The target is the polyhydroxyalkanoic acid system protein from Anaeromyxobacter.

Target sequence (residues carry no prefix): MPQITRKYPGKSAGEIYTKVDEVMERIAQKLSLDYQKDGGSKTGKVSKMGVSGAYSVRDEEVVVDLKFPMLIPGSMRQKVQEDIEKKLDGLFP

Starting antibody Fv (heavy chain H: and light chain L:, each numbered sequentially): VH: EVQLVQSGAEVKKPGESLKISCKGSGYTFSKYAIGWVRQMPGKGLEWMGMINPPYSSIRYSEKFKVQVTISADKSISTAYLQWSSLKASDTAMYYCARYAIGPSNSSYLDVWGQGTLVTVSS VL: DIVMTQTPLSLSVTPGQPASISCRSSQSSSRPPFEDYSHWYLQKPGQSPQLLIYETSNRFSGVPDRFSGSGSGTDFTLKISRVEAEDVGVYYCMQTDDDTLTFGQGTKVEIK

Backbone model:
Amino acid sequence: MPQITRKYPGKSAGEIYTKVDEVMERIAQKLSLDYQKDGGSKTGKVSKMGVSGAYSVRDEEVVVDLKFPMLIPGSMRQKVQEDIEKKLDGLFP
Amino acid sequence: EVQLVQSGAEVKKPGESLKISCKGSGYTFSKYAIGWVRQMPGKGLEWMGMINPPYSSIRYSEKFKVQVTISADKSISTAYLQWSSLKASDTAMYYCARYAIGPSNSSYLDVWGQGTLVTVSS
Amino acid sequence: DIVMTQTPLSLSVTPGQPASISCRSSQSSSRPPFEDYSHWYLQKPGQSPQLLIYETSNRFSGVPDRFSGSGSGTDFTLKISRVEAEDVGVYYCMQTDDDTLTFGQGTKVEIK
Repeated sequence: MPQITRKYPGKSAGEIYTKVDEVMERIAQKLSLDYQKDGGSKTGKVSKMGVSGAYSVRDEEVVVDLKFPMLIPGSMRQKVQEDIEKKLDGLFP
Repeated sequence: EVQLVQSGAEVKKPGESLKISCKGSGYTFSKYAIGWVRQMPGKGLEWMGMINPPYSSIRYSEKFKVQVTISADKSISTAYLQWSSLKASDTAMYYCARYAIGPSNSSYLDVWGQGTLVTVSS
Repeated sequence: DIVMTQTPLSLSVTPGQPASISCRSSQSSSRPPFEDYSHWYLQKPGQSPQLLIYETSNRFSGVPDRFSGSGSGTDFTLKISRVEAEDVGVYYCMQTDDDTLTFGQGTKVEIK
């Protein structure tokens, strides 16, 4: 079960959460994903048949967890992970 | 009606090759994965591996990955399980089964074939 | 690798009495917020396995409501509220992780 961590020195949990939520709303709309979020805990979950994702934000850090059913091949799992990493690397210009 | 129909029982000698089949009907075969499950006489169920036509991918249980070959022919809606050289210890019932994904994104086997009995003896 | 352990391995039940089968995984395959699930199968004598319960607690189509499933984490339970003659067979729990599908060793249910 892959995990992606990114650090953002000097950024508060609120700042990071706002940006992560903005990105997740766009992805969920584009891919028709079920997206559930909690602004209080600064967490969110997305799911659709085949892939599940969850994120947790704290000061200077975001952690993303991915769960792939066994039906998803390794190349697709790798592509999904790379796409998420790219978006997190670009979270703050 | 969704069905998986397997090829008939086989009686073989050690060292012979064998290819058994699992034909799907009543659904779009190329959209669903098919798994293979072994049941040795008087024993439980063992997952052997699967083929997933949507991604053209195959996955094997570590125990079986050098012992069998899994394949499919989408044009005739058929999955296959194959041995290049049978052993007496391959005597078992072999089931194919179709994967489903539930609303919580877990995978399970929803439709099973009738089984193919393979007997390997001198 | 996950090992699924069922208890008991054999169960002899008077008709109309309840039965309970436990399934324990050697480890959780998930972290919060993700959950683990167990699926349950019945293999009646001379037949292929058939799905009873998927995703821990959901009855598959056509399965009588005397069958129920529950559990979380590493511990899962199948219950039959009143065992009938047609319920005889071997019951298997099953989990998948990212790469593998694992069955429990089975629980044989008989009528006494």

No experimental data stand behind these structures or binding outcomes; all are computed predictions.

## Trial 1: H:99

Provided Y to F at position H:99 is present, the binder's hold on the target is predicted to tighten. Both rings pack against M70 and L71 from CDR-H3, so these nonpolar residues probably prefer a neighbor without a hydroxyl. This variant becomes the parent, the best design so far, on which the next trial builds.

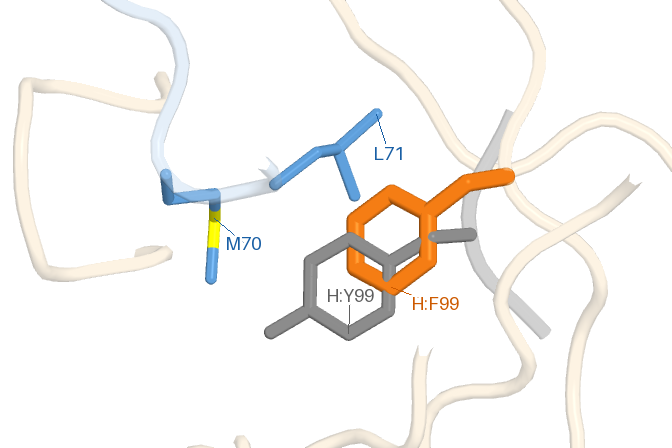
Y to F at H:99, with the old side chain gray, the new one orange, and target residues M70 and L71 blue. Each close-up shows one of several predicted models, with close polar atoms joined by dashes; the text follows the consensus of the predictions, so the two can differ.

## Trial 2: H:57 and L:29

With S to Y at both H:57 and L:29, predicted binding improves. H:57 extends its contact from P73 to L71 and I72, while L:29 goes from grazing M1 to resting against M1 and K67. The added packing seems to outweigh lost hydrogen bonds to the target backbone, though neither ring can be credited alone. Both carry forward.

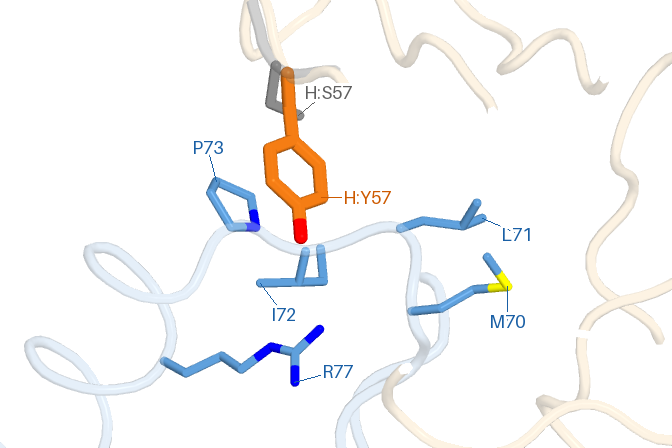
S to Y at H:57, beside target residues M70 through P73 and R77.

## Trial 3: H:107

S to G at position H:107 is evaluated, and the prediction is strongly unfavorable. Serine only brushes P69 and L71, and glycine makes no lasting contact, but H:Y57, H:F99 and H:I101 also lose some packing. Glycine may make CDR-H3 too flexible. The parent stays.

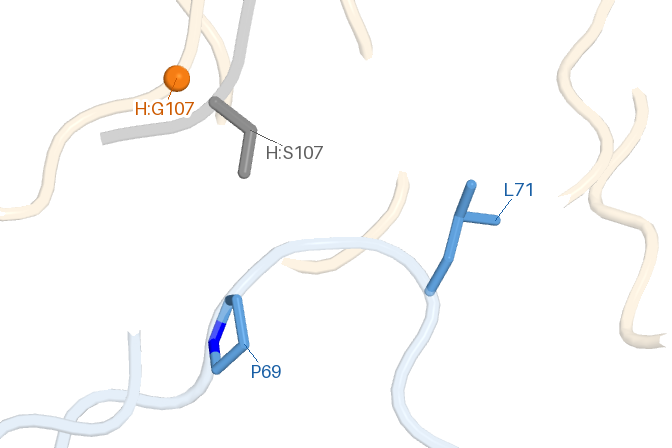
S to G at H:107, with target residues P69 and L71.

## Trial 4: H:57

When Y to W at position H:57 is present, the modelled hold loosens. Tryptophan keeps tyrosine's contacts with L71, I72 and P73 and adds M70, but H:Y55 loses I72. The larger ring may crowd its neighbor. Tyrosine is retained.

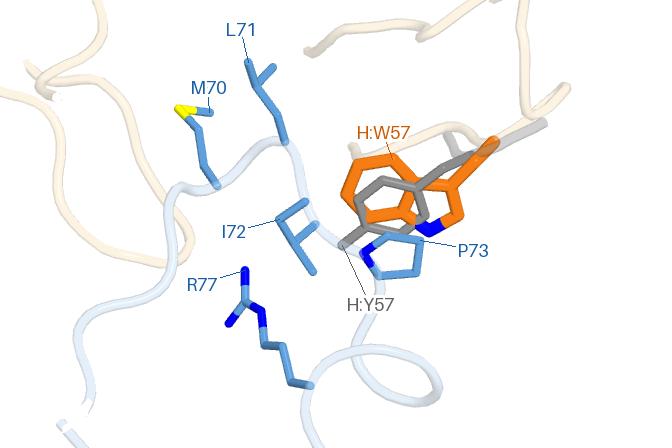
Y to W at H:57, near target residues M70 through P73 and R77.

## Trial 5: H:33

With A to F at position H:33, predicted binding weakens sharply. The ring packs against L71, which alanine scarcely reaches, while H:Y55 again loses I72. There is probably too little room here for added bulk, and the parent is kept.

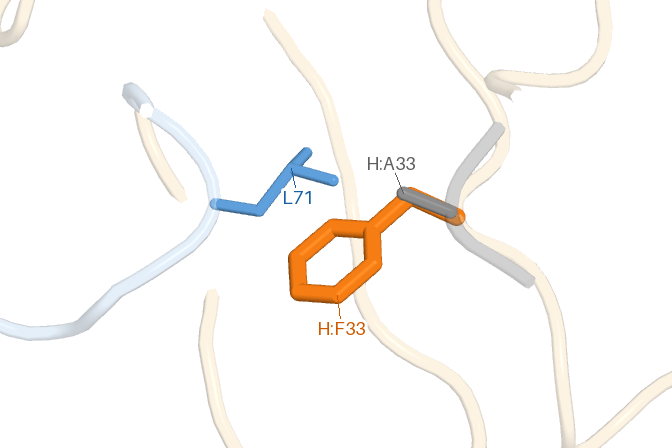
A to F at H:33, beside target residue L71.

## Trial 6: H:105 and L:31

For N to T at H:105 together with R to T at L:31, the computed call is strongly unfavorable. In the parent, H:N105 hydrogen-bonds to S52 and the G50 and V51 backbone, while L:R31 engages M1 and forms a salt bridge with D65. The variant cannot be placed reliably on the target, so losing these interactions is only a plausible cause. Neither substitution is kept.

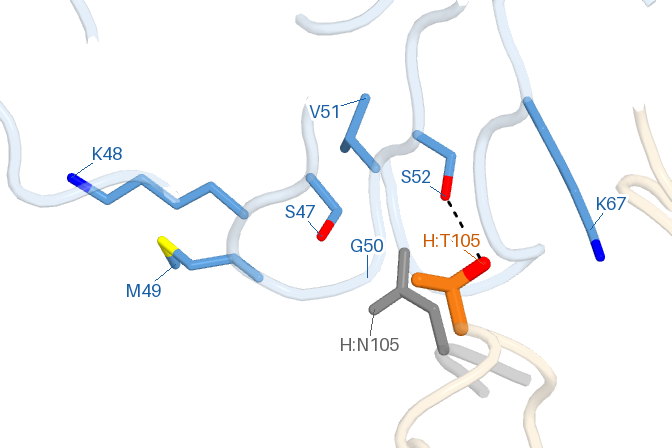
N to T at H:105, with target residues S47 through S52 and K67.

## Trial 7: H:105 and L:99

Given N to S at H:105 and D to V at L:99, the hold is expected to stay about the same. Serine still touches G50 but gives up asparagine's hydrogen bonds, and L:99 remains on the fringe of M70 and R77. Those bonds may be dispensable, unless valine offsets their loss. The parent stands.

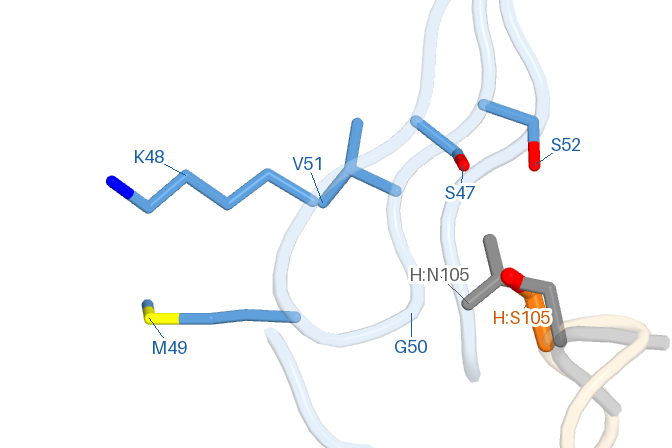
N to S at H:105, alongside target residues S47 through S52.

## Trial 8: L:35 and L:99

With E to N at L:35 and D to E at L:99, modelled binding improves. L:35 keeps its backbone hydrogen bond to K67, L:99 now skims only M70, and H:R59 gains packing against M70. These small shifts do not clearly explain the gain or show which substitution matters. Both enter the parent.

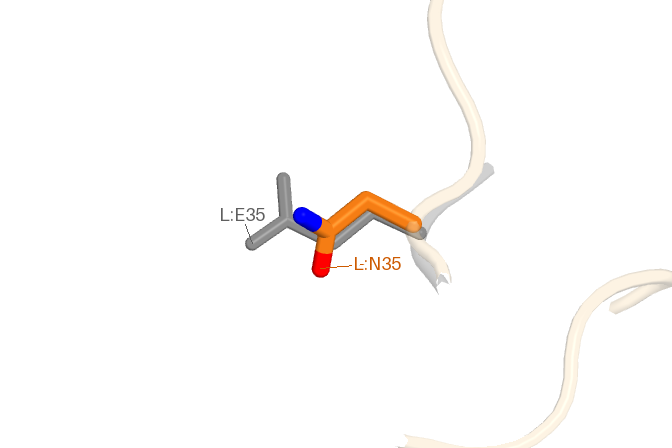
E to N at L:35, with no target residue near enough to draw.

## Trial 9: H:50

M to Y at position H:50 is evaluated, and its predicted effect is strongly unfavorable. Tyrosine preserves methionine's packing with M70 and L71 and adds a hydrogen bond to the M70 backbone. However, H:Y57 loses L71 and I72, and H:R59 loses M70, suggesting that a rigid ring disturbs a fit that flexible methionine allows. Methionine stays.

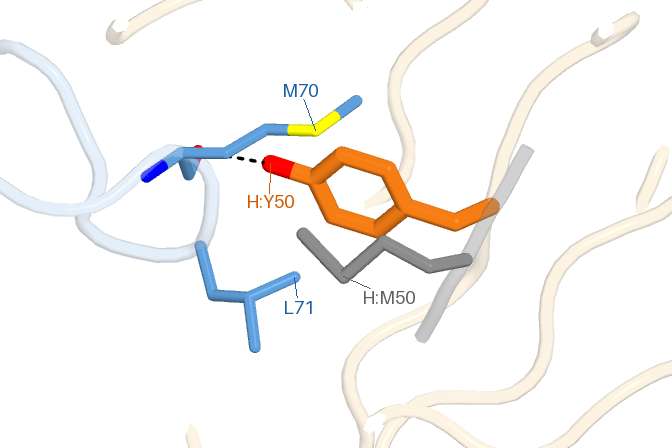
M to Y at H:50, beside target residues M70 and L71.

## Trial 10: L:29 and L:30

Provided Y to L at L:29 and S to G at L:30 are present, the hold is predicted to loosen. Leucine fails to maintain tyrosine's contacts with M1 and K67, and glycine removes serine's hydrogen bond to K67. Either loss could contribute. The parent is unchanged.

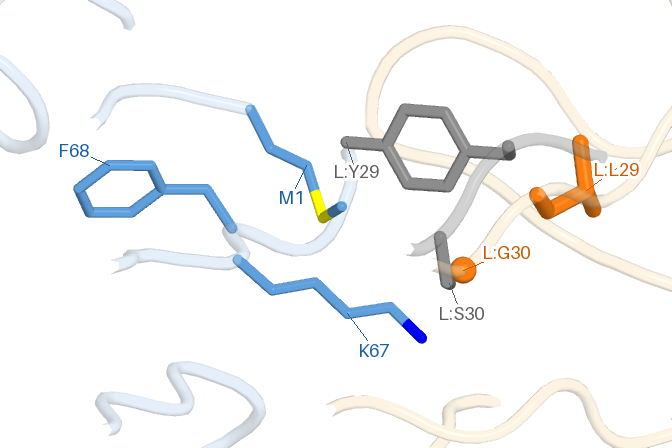
Y to L at L:29 and S to G at L:30, with target residues M1, K67 and F68.

## Trial 11: L:29 and L:97

With Y to W at L:29 and D to L at L:97, computed binding weakens greatly. Tryptophan loses K67 and only grazes M1, while L:97 loses its faint contact with P69. A new salt bridge from L:E99 to R77 does not rescue the variant. Poorer packing at L:29 is a possible cause, but it is not tested alone. Both substitutions are dropped.

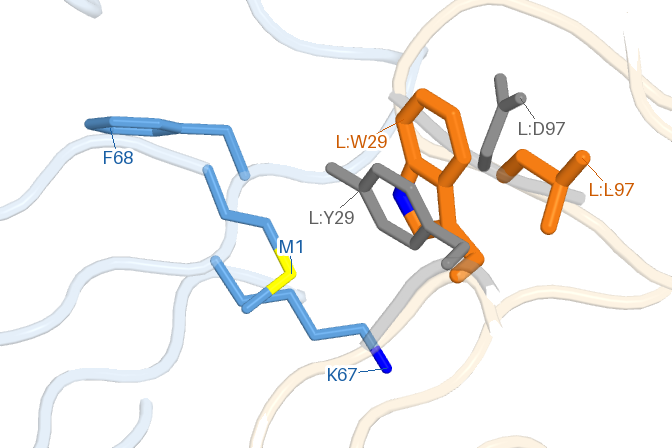
Y to W at L:29 and D to L at L:97, with target residues M1, K67 and F68.

## Trial 12: L:97

For D to N at position L:97, the predicted effect is neutral. Aspartate lightly touches P69 and M70, whereas the asparagine backbone hydrogen-bonds to the M70 backbone. Neighboring L:T96 loses its packing with M70, so the changes may cancel. The parent remains.

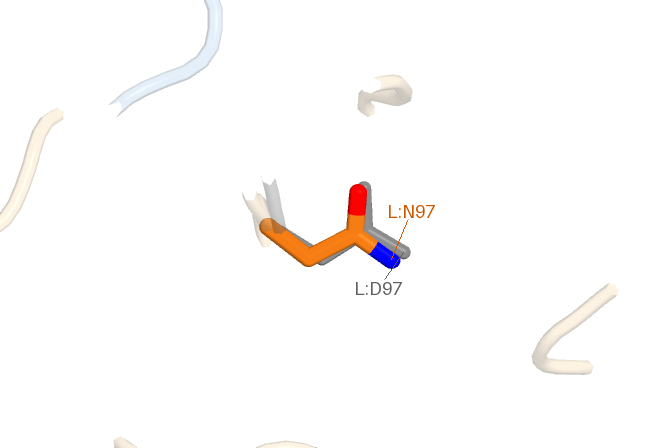
D to N at L:97, with no target residue close enough to show.

## Trial 13: H:101 and H:105

Given I to V at H:101 and N to Q at H:105, the modelled hold is about the same. The shorter valine retreats from M49 and G50. Glutamine keeps the hydrogen bond to G50 but loses those to V51 and S52, again suggesting some tolerance at this edge. Neither substitution carries forward.

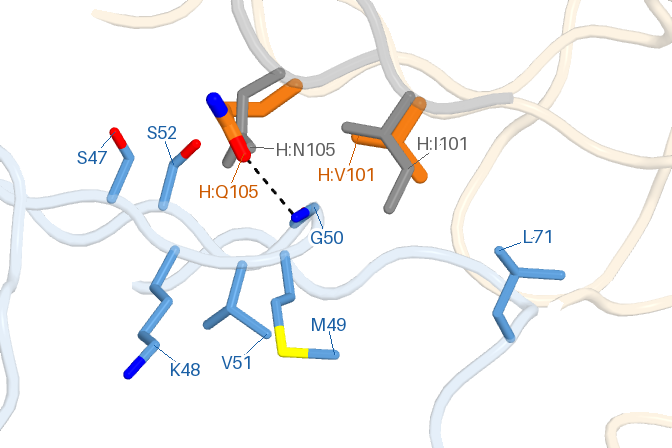
I to V at H:101 and N to Q at H:105, near target residues S47 through S52 and L71.

## Trial 14: H:52

With N to P at position H:52, predicted binding weakens. Proline cannot supply asparagine's hydrogen bond to the L71 backbone, and H:Y55 loses its packing against I72, P73 and M76. Asparagine probably helps position CDR-H2 along the target loop, and it is retained.

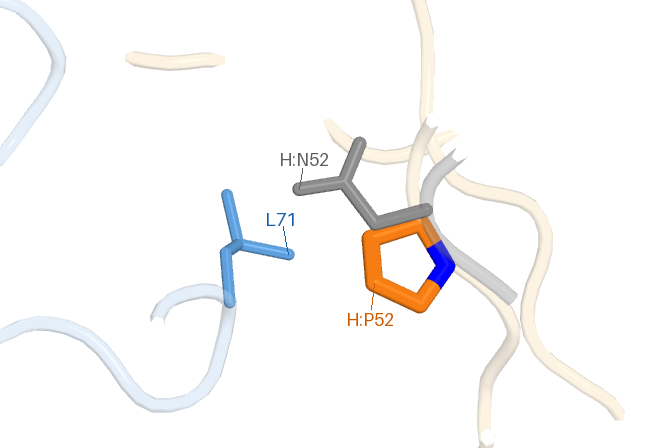
N to P at H:52, beside target residue L71.

## Trial 15: H:99 and H:105

F to Y at H:99 and N to D at H:105 are evaluated together, and the prediction is unfavorable. Tyrosine still contacts M70 and L71 but restores the hydroxyl whose removal helps in trial 1. Aspartate keeps the S52 hydrogen bond and loses those to G50 and V51, at an uncertain cost. The parent stays.

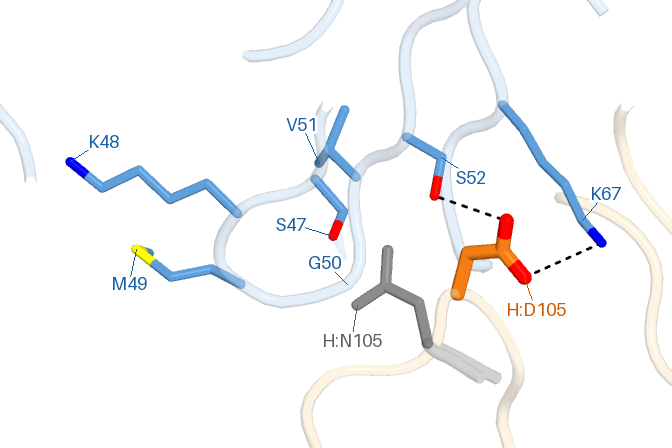
N to D at H:105, with target residues S47 through S52 and K67.

## Trial 16: H:52 and L:34

When N to F at H:52 and F to L at L:34 are present, the hold is expected to loosen greatly. H:52 loses its hydrogen bond to L71, and H:Y55 again loses packing. L:F34 spans M1, S52, G53, A54, D65 and K67, whereas leucine covers only A54 and D65. Both losses may matter, and neither substitution is kept.

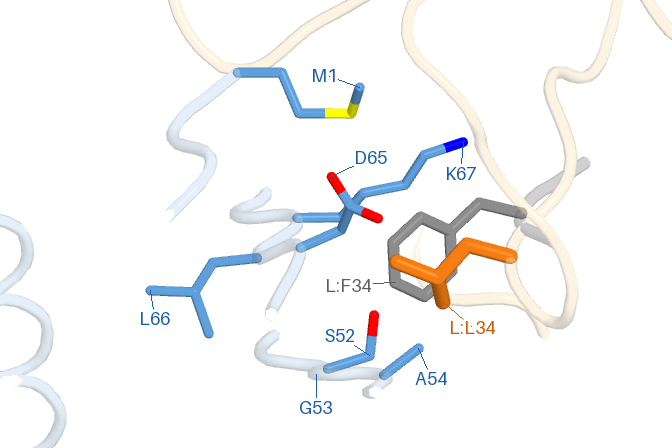
F to L at L:34, with target residues M1, S52 through A54 and D65 through K67.

## Trial 17: H:57 and H:99

With Y to F at H:57 and F to E at H:99, predicted binding weakens sharply. The parent's rings pack along M70 through P73, but the variant yields no trustworthy bound structure. A charge beside nonpolar M70 and L71 seems the likelier problem, although the pairing cannot establish that. The parent stands.

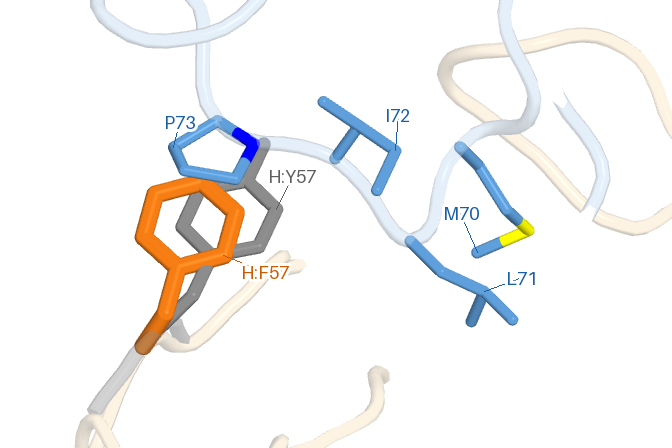
Y to F at H:57, overlaid on the parent's pose, with target residues M70 through P73.

## Trial 18: H:59 and L:34

For R to L at H:59 together with F to E at L:34, the computed call is strongly unfavorable. In the parent, H:R59 contacts M70 near the like-charged R77, and L:F34 lies across the target's strands. The variant's placement is uncertain, but trading that ring for an acid near D65 could outweigh any relief of repulsion at R77. The parent is kept.

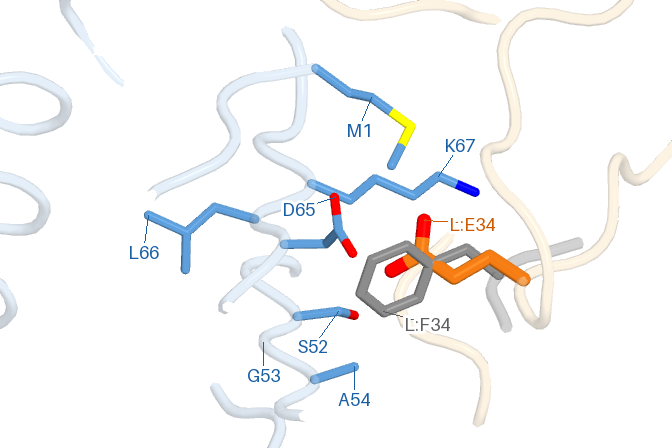
F to E at L:34, overlaid on the parent's pose, with target residues M1, S52 through A54 and D65 through K67.

## The resulting design

The best design overall is the variant from trial 8: VH: EVQLVQSGAEVKKPGESLKISCKGSGYTFSKYAIGWVRQMPGKGLEWMGMINPPYSYIRYSEKFKVQVTISADKSISTAYLQWSSLKASDTAMYYCARFAIGPSNSSYLDVWGQGTLVTVSS VL: DIVMTQTPLSLSVTPGQPASISCRSSQSYSRPPFNDYSHWYLQKPGQSPQLLIYETSNRFSGVPDRFSGSGSGTDFTLKISRVEAEDVGVYYCMQTDDETLTFGQGTKVEIK

It differs from the start by H:Y57, H:F99, L:Y29, L:N35 and L:E99. Its predicted binding is far better, with moderate confidence in the modelled interface.

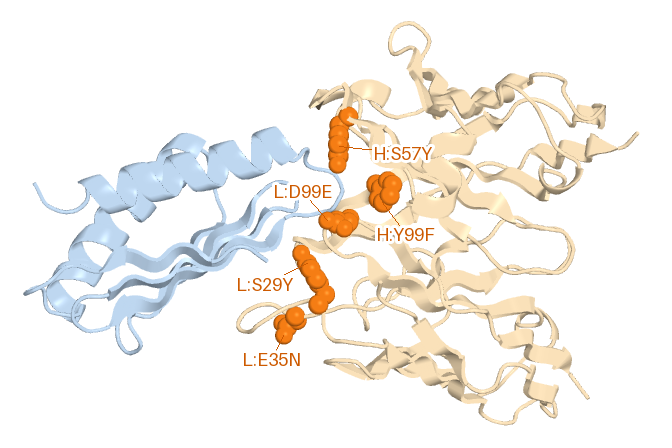
The final complex, with the target pale blue, the binder pale orange and the side chains that differ from the start as orange spheres.

The predictions favor a close, largely nonpolar fit around the target loop from M70 to P73: phenylalanine at H:99, tyrosine at H:57, flexible methionine at H:50 and small alanine at H:33. H:N52 adds a hydrogen bond to that loop's backbone, while H:W47 and H:Y55, never varied, supply further packing.

Around M1 and the target's strands, they favor aromatic L:Y29 and L:F34, with L:S30 hydrogen-bonding to K67 and L:R31 pairing with D65. These preferences, like that for L:N35 with L:E99, rest on paired substitutions. H:101, H:105 and L:97 appear to tolerate some conservative changes.

The predictions argue against extra bulk at H:33, H:50 or H:57, glycine at H:107, proline at H:52 and, less certainly, acids in place of H:F99 or L:F34. On this target, a new contact is often a poor trade when neighboring residues lose theirs.